Designing a nanobody against a surface-adhesin protein E-like domain

This site asks a binder to cover hydrophobic side chains on a set of strands while also accommodating the charged residues around them, most of them acidic. Burying the former tends to be favorable, whereas burying the latter costs solvation unless a suitable partner is supplied. The target was a surface-adhesin protein E-like domain-containing protein from Pseudomonadota, and the binder was a nanobody of 122 residues. All structures here were computed, and each effect reflects how a model rated the predicted interface, with nothing measured.

Target sequence: MNKLITVILGLLLSSACYASGNWVKIMENEDAVLFLDKDSITQTQVEHVKRAELIFNNKKNAYSTVTVYEINCKSKQDHRVKISDYEKADAQGKLLGSQVINEPLEPADQRAVDLICH

Starting nanobody: QVQLAESGGGLVQAGGSLRLSCAASGRTFRLGTDGWFRQAPGKERDFVAGIGFFSGEPYYADSVKGRFTITRDNYKNTLYLQMDSLKPEDTAVYYCKGYWVDKKKGRLRIVWGQGTLVTVSS

Backbone model:
């Protein structure tokens, strides 16, 4: 099922890890659930800056939204840099559109540091 | 579409207090980081306070810790910023930022308000 997610995150094979199941639930309410895709975590070209994908699933319909998150693991600041909409839940189906976002930097949540910075 | 409307700005003397509100029309503040930012003349827009996307807990810029309190009323779909012990350095246009879900499309969107001016006189 989630082998597509493994392909999106590049080729990482661990015999003990089912890569499609390596999502951490960050938040859930009556309308939506939000995941961090741990296999999406990558080192960017900028020293100390890592990138990760957060997947938002709407509970009422099939669409999903992925935001690209960047965190500086030294300065402990972060922001979102991109938002993309998908036709189906779990970032599946056709990419419907993308938008680069210019969010100001903010202090990183300690949980985000713990999950993303290693 | 969702609009965010800040209110509660104004002129106040140093040491005073203001409470900012950010009301969402047409949608709810239900997800992720909901936050306040400010922009002083000639400066970039800087983070003030937010509700943590990963933890769900309030967090603050160092310059406002202990003086400002962010809260969210999910029933009223309103984000608040209580600002106490105000200083002239707090003078800025204050913006709220929210995440909301378009009910028809189910898309997550990021929206900024138009801003409310806070002036703190000496």

Residues are numbered sequentially along each chain, without an antibody numbering scheme. Each round mutated the nanobody and compared the result with the baseline, the best design up to that point.

Round 1 changed phenylalanine 54 to asparagine, valine 101 to glutamine and glycine 106 to glutamine. The binder's Phe54, in CDR2, had rested among target residues including Ile26, Leu54, Tyr69 and Leu115. In CDR3, Val101 had lain against the target's Phe56, which Gly106 only grazed. The set was predicted to be strongly deleterious and was dropped. No reliable binding pose emerged, plausibly because polar amides had replaced hydrophobic contacts, although no single mutation could be blamed.

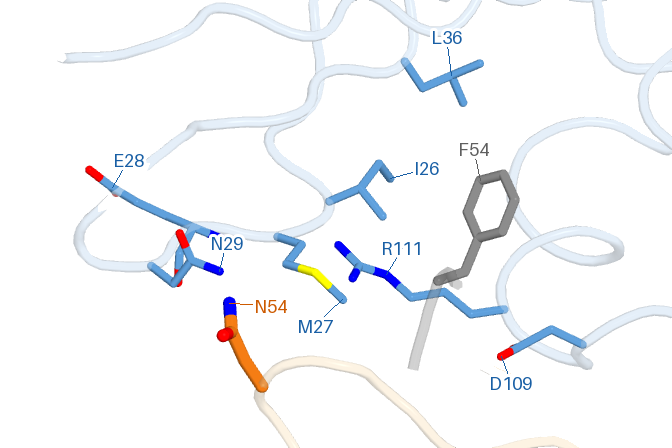
Phenylalanine 54 to asparagine, overlaid on the earlier pose near target Ile26, Asp109 and Arg111, with the old side chain gray, the new one orange and target residues blue. Only one of the repeated predictions is pictured each time, with dashes for its possible hydrogen bonds; a bond that most other predictions lack is treated as absent in the text.

Round 2 changed leucine 108 to asparagine in CDR3. The leucine had touched the target's Phe56 and Thr65, with a backbone hydrogen bond to the latter. The prediction was deleterious, and the baseline stood. Asparagine still hydrogen-bonded to Thr65 but gave up Phe56, and the binder's Tyr99 lost its hydrogen bonds to the target's Arg80 and Glu103. The smaller amide probably supported this loop less well.

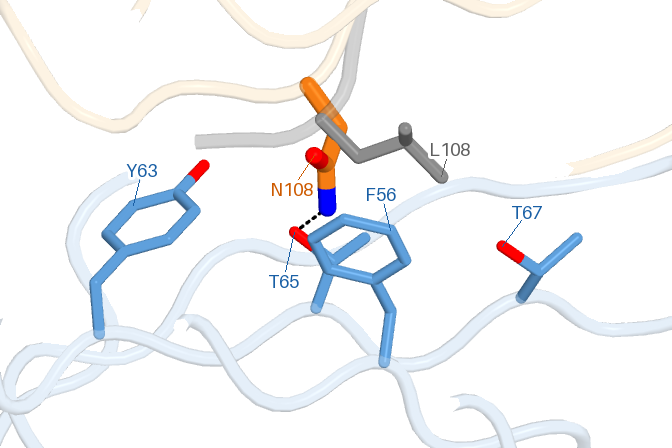
Leucine 108 to asparagine, with target Phe56, Tyr63, Thr65 and Thr67.

Round 3 combined threonine 33 to arginine in CDR1 with serine 55 to aspartate in CDR2. The threonine had scarcely reached the target's Arg80 and Glu106, while the serine had hydrogen-bonded to its Asp109. This pair was predicted to be beneficial and became the baseline. The new Arg33 formed salt bridges with the target's Asp78 and Glu106, and Asp55 kept a backbone hydrogen bond to Asp109. The bridges seemed the likelier source of the gain, outweighing the like charges now beside the target's Arg80 and Asp109, but the mutations were not separated.

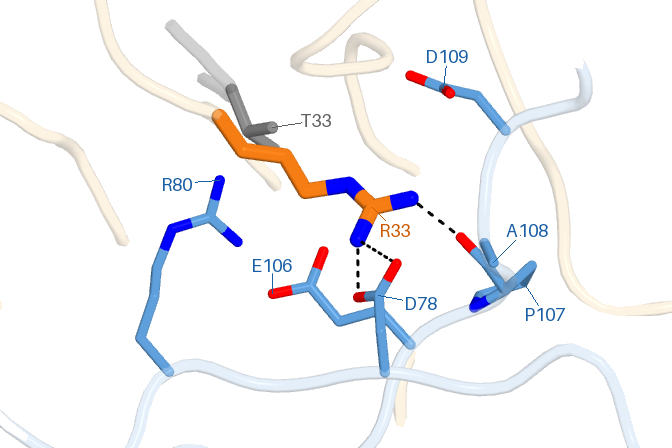
Threonine 33 to arginine, with target Asp78, Arg80 and Glu106.

Round 4 tested glycine 106 to lysine alone, at a position that had only brushed the target's Asn58, Asn61 and Tyr63. The model predicted a deleterious effect, so glycine stayed. Lysine settled against Asn61 and Tyr63 without forming a salt bridge, while the binder's Val101 lost the target's Phe56. In this setting, the added side chain may have displaced a more useful contact.

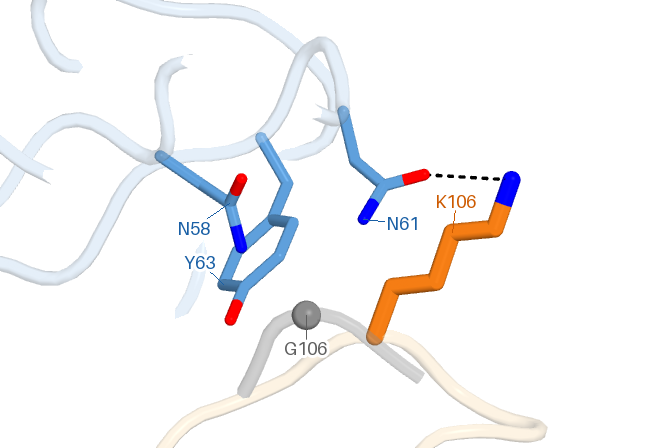
Glycine 106 to lysine, with target Asn58, Asn61 and Tyr63.

Round 5 paired arginine 33 to isoleucine with tyrosine 99 to histidine in CDR3. The arginine had bridged the target's Asp78 and Glu106, and the tyrosine had leaned on and hydrogen-bonded to its Arg80. Predicted to be strongly deleterious, the pair was discarded. Neither replacement kept a stable contact, and the binder shifted. Losing both holds on this charged patch was the probable cause.

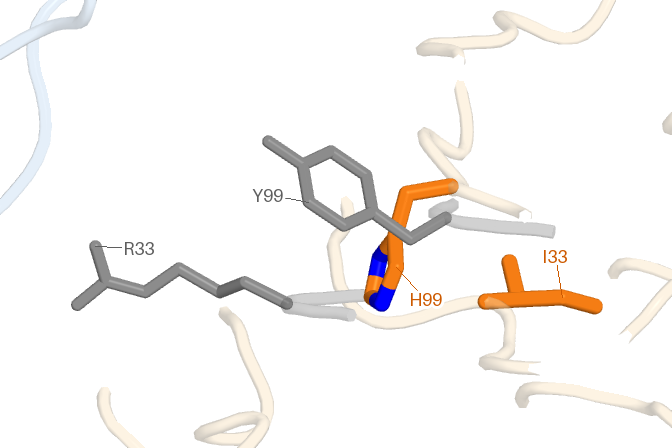
Arginine 33 to isoleucine and tyrosine 99 to histidine, with the old binder overlaid on the new pose and no target residue near enough to draw.

In round 6 the mutations were phenylalanine 54 to aspartate and isoleucine 110 to glutamate. The phenylalanine had occupied the hydrophobic patch around the target's Ile26 and Leu54, and the CDR3 isoleucine had contacted its Arg80 and Ile83. The predicted effect was severely deleterious, leaving the baseline unchanged. The model could not place the binder with confidence, perhaps because carboxylates were costly to bury where nonpolar side chains had been.

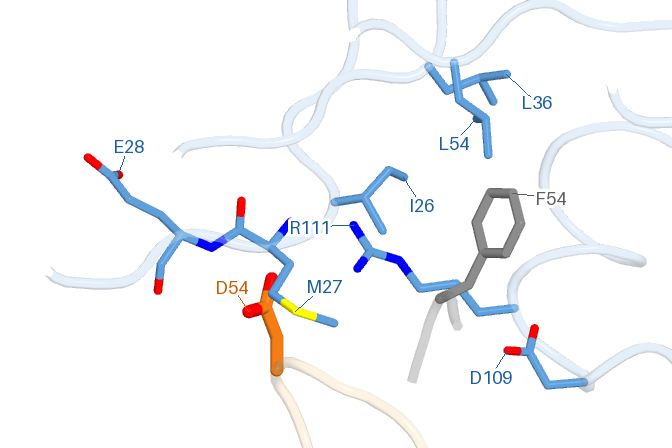
Phenylalanine 54 to aspartate, overlaid on the earlier pose, with target Ile26, Leu54, Asp109 and Arg111.

Round 7 changed arginine 33 to histidine and phenylalanine 54 to tyrosine, the former from its bridges to the target's Asp78 and Glu106, the latter from the same hydrophobic patch. Together they were predicted to be deleterious and were not kept. Histidine hydrogen-bonded to the target's Glu106 and the backbone of Pro107 but made no salt bridge. Tyrosine retained the target's Ile26 yet lost Leu54, Tyr69 and Leu115. Either the missing charge or the added hydroxyl could have been responsible.

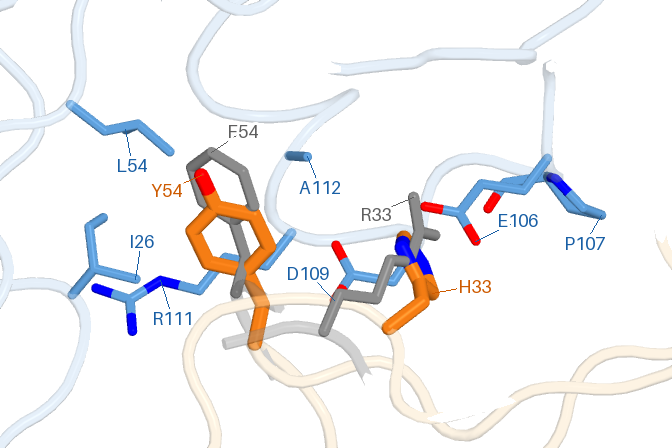
Phenylalanine 54 to tyrosine and arginine 33 to histidine, with target Ile26, Leu54, Glu106 and Pro107.

Round 8 introduced phenylalanine 53 to leucine, phenylalanine 54 to lysine and tyrosine 99 to tryptophan. The neighboring CDR2 rings had covered the target's Leu34, Leu54 and Ile26 between them, and the tyrosine had engaged its Arg80. A strongly deleterious prediction ruled the set out. No dependable pose remained to interpret, though trading both rings for a smaller side chain and a charged one may have undone the hydrophobic packing.

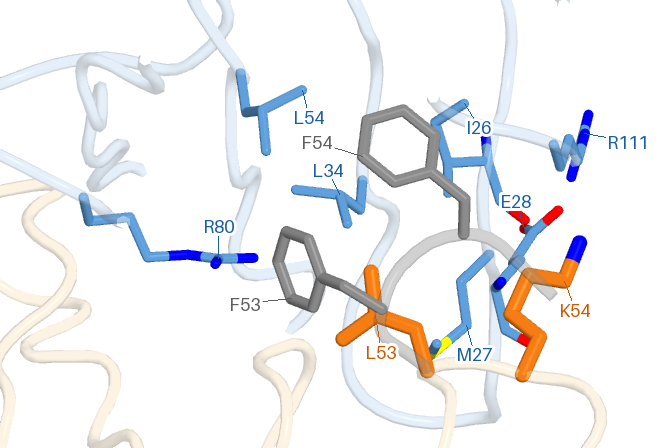
Phenylalanine 54 to lysine and phenylalanine 53 to leucine, overlaid on the earlier pose, with target Ile26, Leu34 and Leu54.

Round 9 changed aspartate 55 to leucine and lysine 103 to leucine. The aspartate had made a backbone hydrogen bond to the target's Asp109, whereas the CDR3 lysine had no lasting contact. The combination was predicted to be highly deleterious and was set aside. The binder's Leu103 gained a backbone hydrogen bond to the target's Asn61, but Leu55 disengaged, and the adjacent Phe54 lost the target's Leu54 and Tyr69. This suggested that an unsettled CDR2 cost more than removing a like charge could repay.

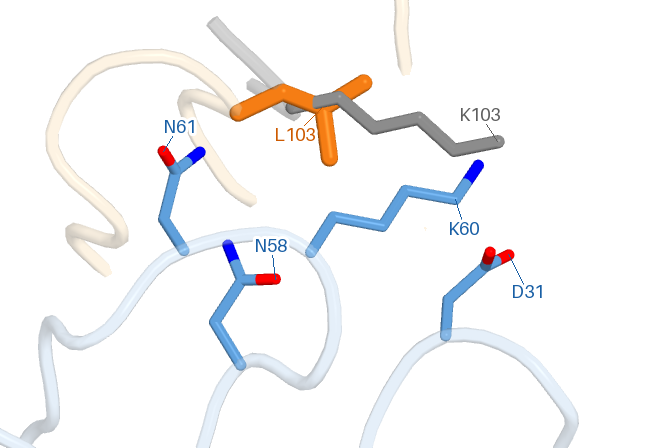
Lysine 103 to leucine, with target Asn58, Lys60 and Asn61.

Round 10 made one mutation, tyrosine 99 to aspartate, where the ring had lain against the target's Arg80 and hydrogen-bonded to it. This was predicted to be strongly beneficial and was carried forward. Aspartate formed a salt bridge with Arg80. Because the binder's Arg33 and Lys97 had both been near that arginine, the carboxylate may also have relieved a crowding of positive charge.

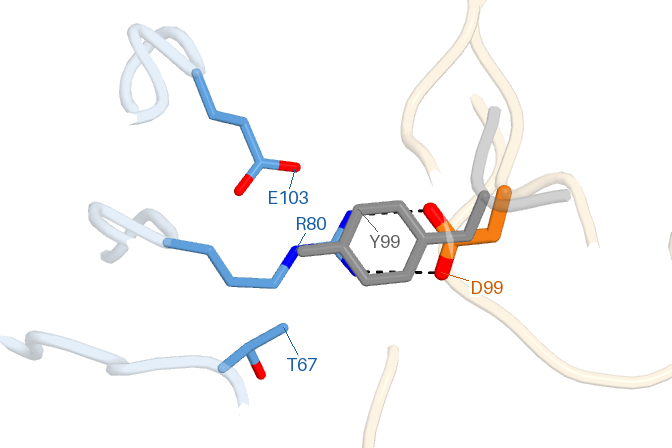
Tyrosine 99 to aspartate, with target Thr67, Arg80 and Glu103.

Round 11 brought together leucine 31 to threonine, valine 101 to tyrosine and glycine 106 to lysine. The CDR1 leucine had touched the target's Met27, Ala32, Val33 and Phe56, the valine had also met Phe56, and the glycine had made only glancing contacts. The prediction was beneficial, and all three entered the baseline. The pose shifted, leaving Thr31 barely in contact and bringing Tyr101 against the target's Tyr63 and Lys106 against its Leu96. The binder's Phe53 and Phe54 now covered the target's Ala32 and Phe56, largely taking over from Leu31. The gain probably belonged to this rearrangement as a whole, which would explain why the same lysine fared differently in round 4.

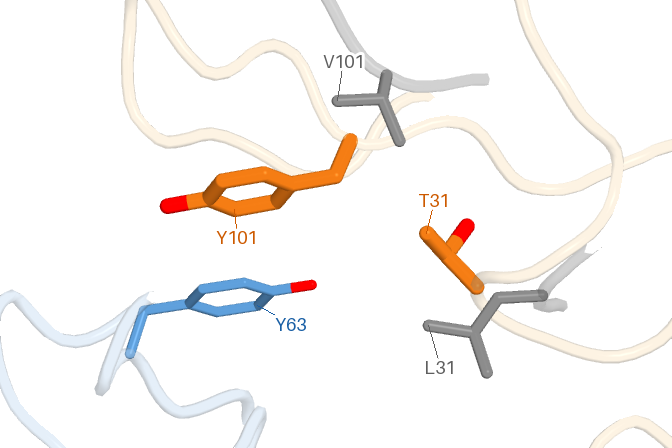
Leucine 31 to threonine and valine 101 to tyrosine, with the old binder overlaid on the new pose, beside target Tyr63.

Round 12 changed phenylalanine 54 to leucine, aspartate 55 to asparagine and lysine 97 to valine. The phenylalanine had been nestled among the target's Met27, Ala32, Val33, Leu34 and Phe56, the aspartate had touched its Met27, and the CDR3 lysine had paired with its Glu103. The set was rejected as strongly deleterious in the prediction. No convincing pose was found, and the lost ring and the lost salt bridge were both plausible causes.

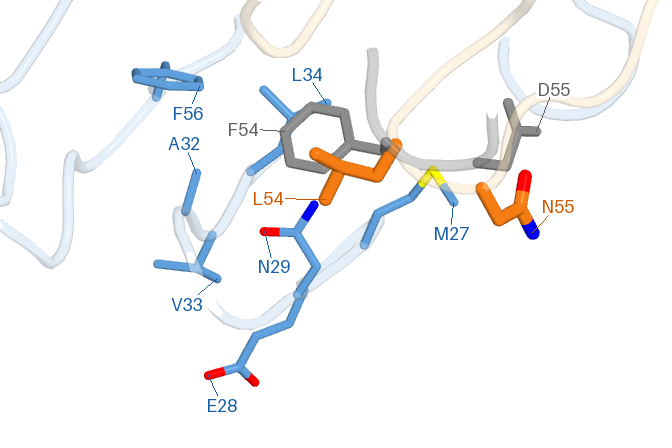
Phenylalanine 54 to leucine and aspartate 55 to asparagine, with target Met27, Ala32, Leu34 and Phe56.

Round 13 comprised phenylalanine 53 to arginine, aspartate 99 to glutamine and lysine 103 to leucine. These had respectively covered the target's Ala32 and Phe56, bridged to its Arg80 and skimmed its Asn61. A large deleterious effect was predicted, and the baseline held. In a shifted pose, Arg53 formed salt bridges with the target's Asp78, Glu106 and Asp109, Gln99 only hydrogen-bonded to Arg80, and Leu103 stayed peripheral. The new ion pairs apparently could not compensate for displacing CDR2 and neutralizing position 99.

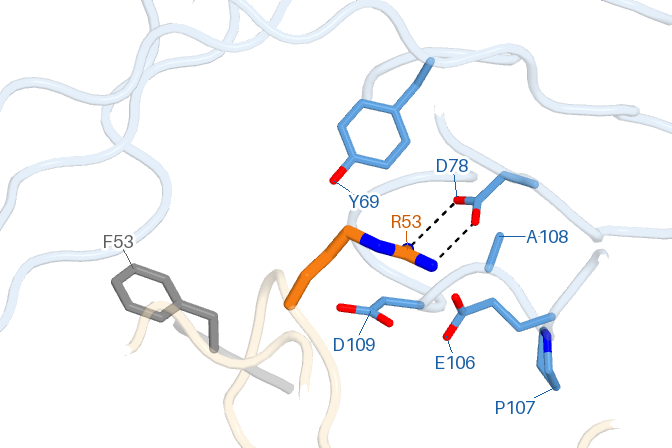
Phenylalanine 53 to arginine, with the old binder overlaid on the new pose, beside target Asp78, Glu106 and Asp109.

Round 14 changed arginine 33 to threonine, aspartate 99 to histidine and tyrosine 101 to arginine. The first two had supplied the salt bridges to the target's Asp78, Glu106 and Arg80, and the tyrosine had rested on its Tyr63. These mutations were predicted to be strongly deleterious and went no further. Thr33 and Arg101 hardly reached the target, His99 made just a hydrogen bond to Arg80, and the binder's Arg107 lost its bridge to the target's Asp85. The loss of charge pairing was the most likely explanation.

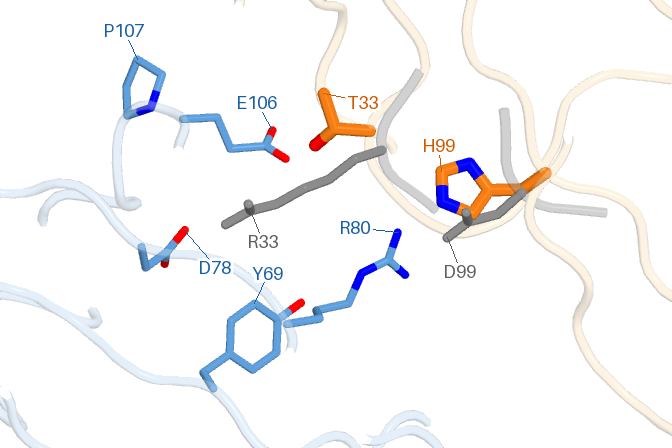
Arginine 33 to threonine and aspartate 99 to histidine, with target Asp78, Arg80 and Glu106.

Round 15 tried lysine 106 to arginine with leucine 108 to threonine. The lysine had lain on the target's Leu96, and the leucine's backbone had hydrogen-bonded to its Asp85 and Gln99. The predicted effect was neutral, so the baseline was retained. Both sets of contacts survived, while arginine added a salt bridge to the target's Glu87 and threonine another hydrogen bond to Asp85. Why these additions brought no gain was not evident from the contacts.

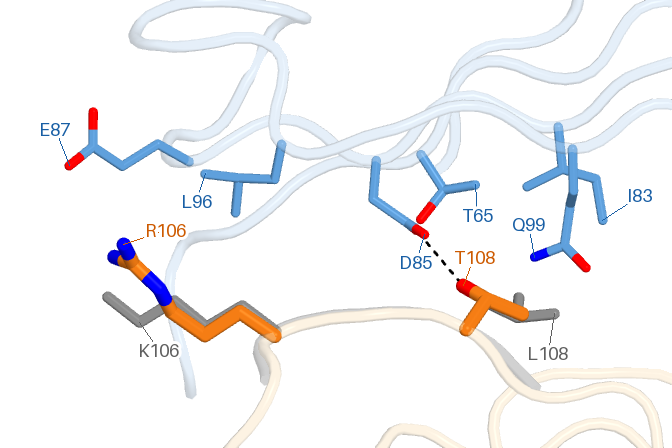
Leucine 108 to threonine and lysine 106 to arginine, with target Asp85, Glu87, Leu96 and Gln99.

Round 16 paired aspartate 99 to threonine with lysine 106 to arginine, at the residues that had bridged to the target's Arg80 and touched its Leu96. The pair was predicted to be strongly deleterious and was not adopted. Arginine stayed on Leu96, but threonine offered Arg80 only a hydrogen bond, and the pose moved, taking the binder's Phe54 off the target's Met27. Since Arg106 had been tolerated in round 15, the missing carboxylate was the stronger suspect.

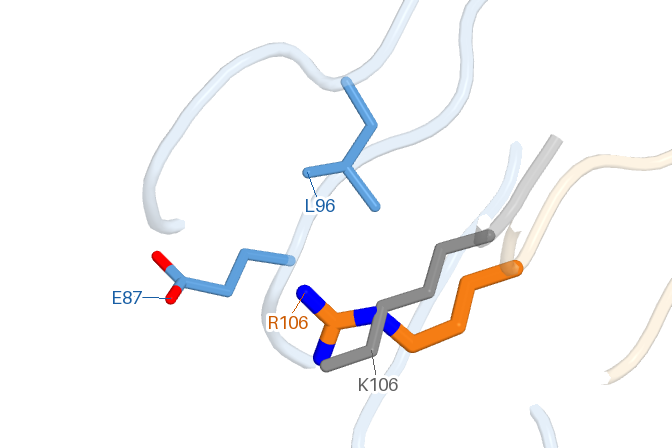
Lysine 106 to arginine, with target Glu87 and Leu96.

The best design was the one from round 11, with a confidently modelled interface and a large predicted improvement over the start. It carried Arg33 and Asp55 from round 3, Asp99 from round 10, and Thr31, Tyr101 and Lys106 from round 11.

Final nanobody: QVQLAESGGGLVQAGGSLRLSCAASGRTFRTGRDGWFRQAPGKERDFVAGIGFFDGEPYYADSVKGRFTITRDNYKNTLYLQMDSLKPEDTAVYYCKGDWYDKKKKRLRIVWGQGTLVTVSS

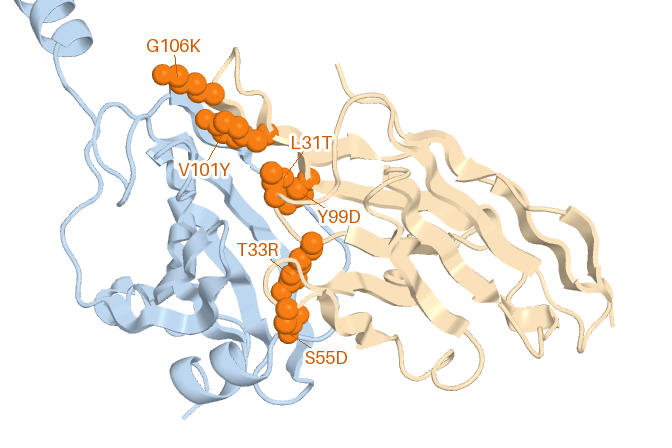
The final complex, with the target pale blue, the binder pale orange and side chains that differ from the start shown as orange spheres.

For this target, the predictions favored matched charges beside an aromatic anchor. The clearest preference was aspartate at binder position 99, opposite the target's Arg80, the only gain isolated by a single mutation. Arginine at 33 complemented the target's Asp78 and Glu106, and phenylalanines at 53 and 54 covered the patch around its Ala32 and Phe56. Every variant that replaced Arg33, Phe53, Phe54, Asp55 or Asp99 fared worse, although each carried other mutations too.

In support, the binder's Lys97 and Arg107 paired with the target's Glu103 and Asp85, Tyr101 met Tyr63, and the backbone at 108 bonded to Asp85 and Gln99. The framework residues Phe37, Arg45, Phe47 and Trp112, never mutated, lay along the target's loop from Pro104 to Pro107. The predictions argued against polar or charged replacements for the CDR2 rings, against neutralizing positions 33 or 99, and against assuming that an extra salt bridge would help regardless of the pose.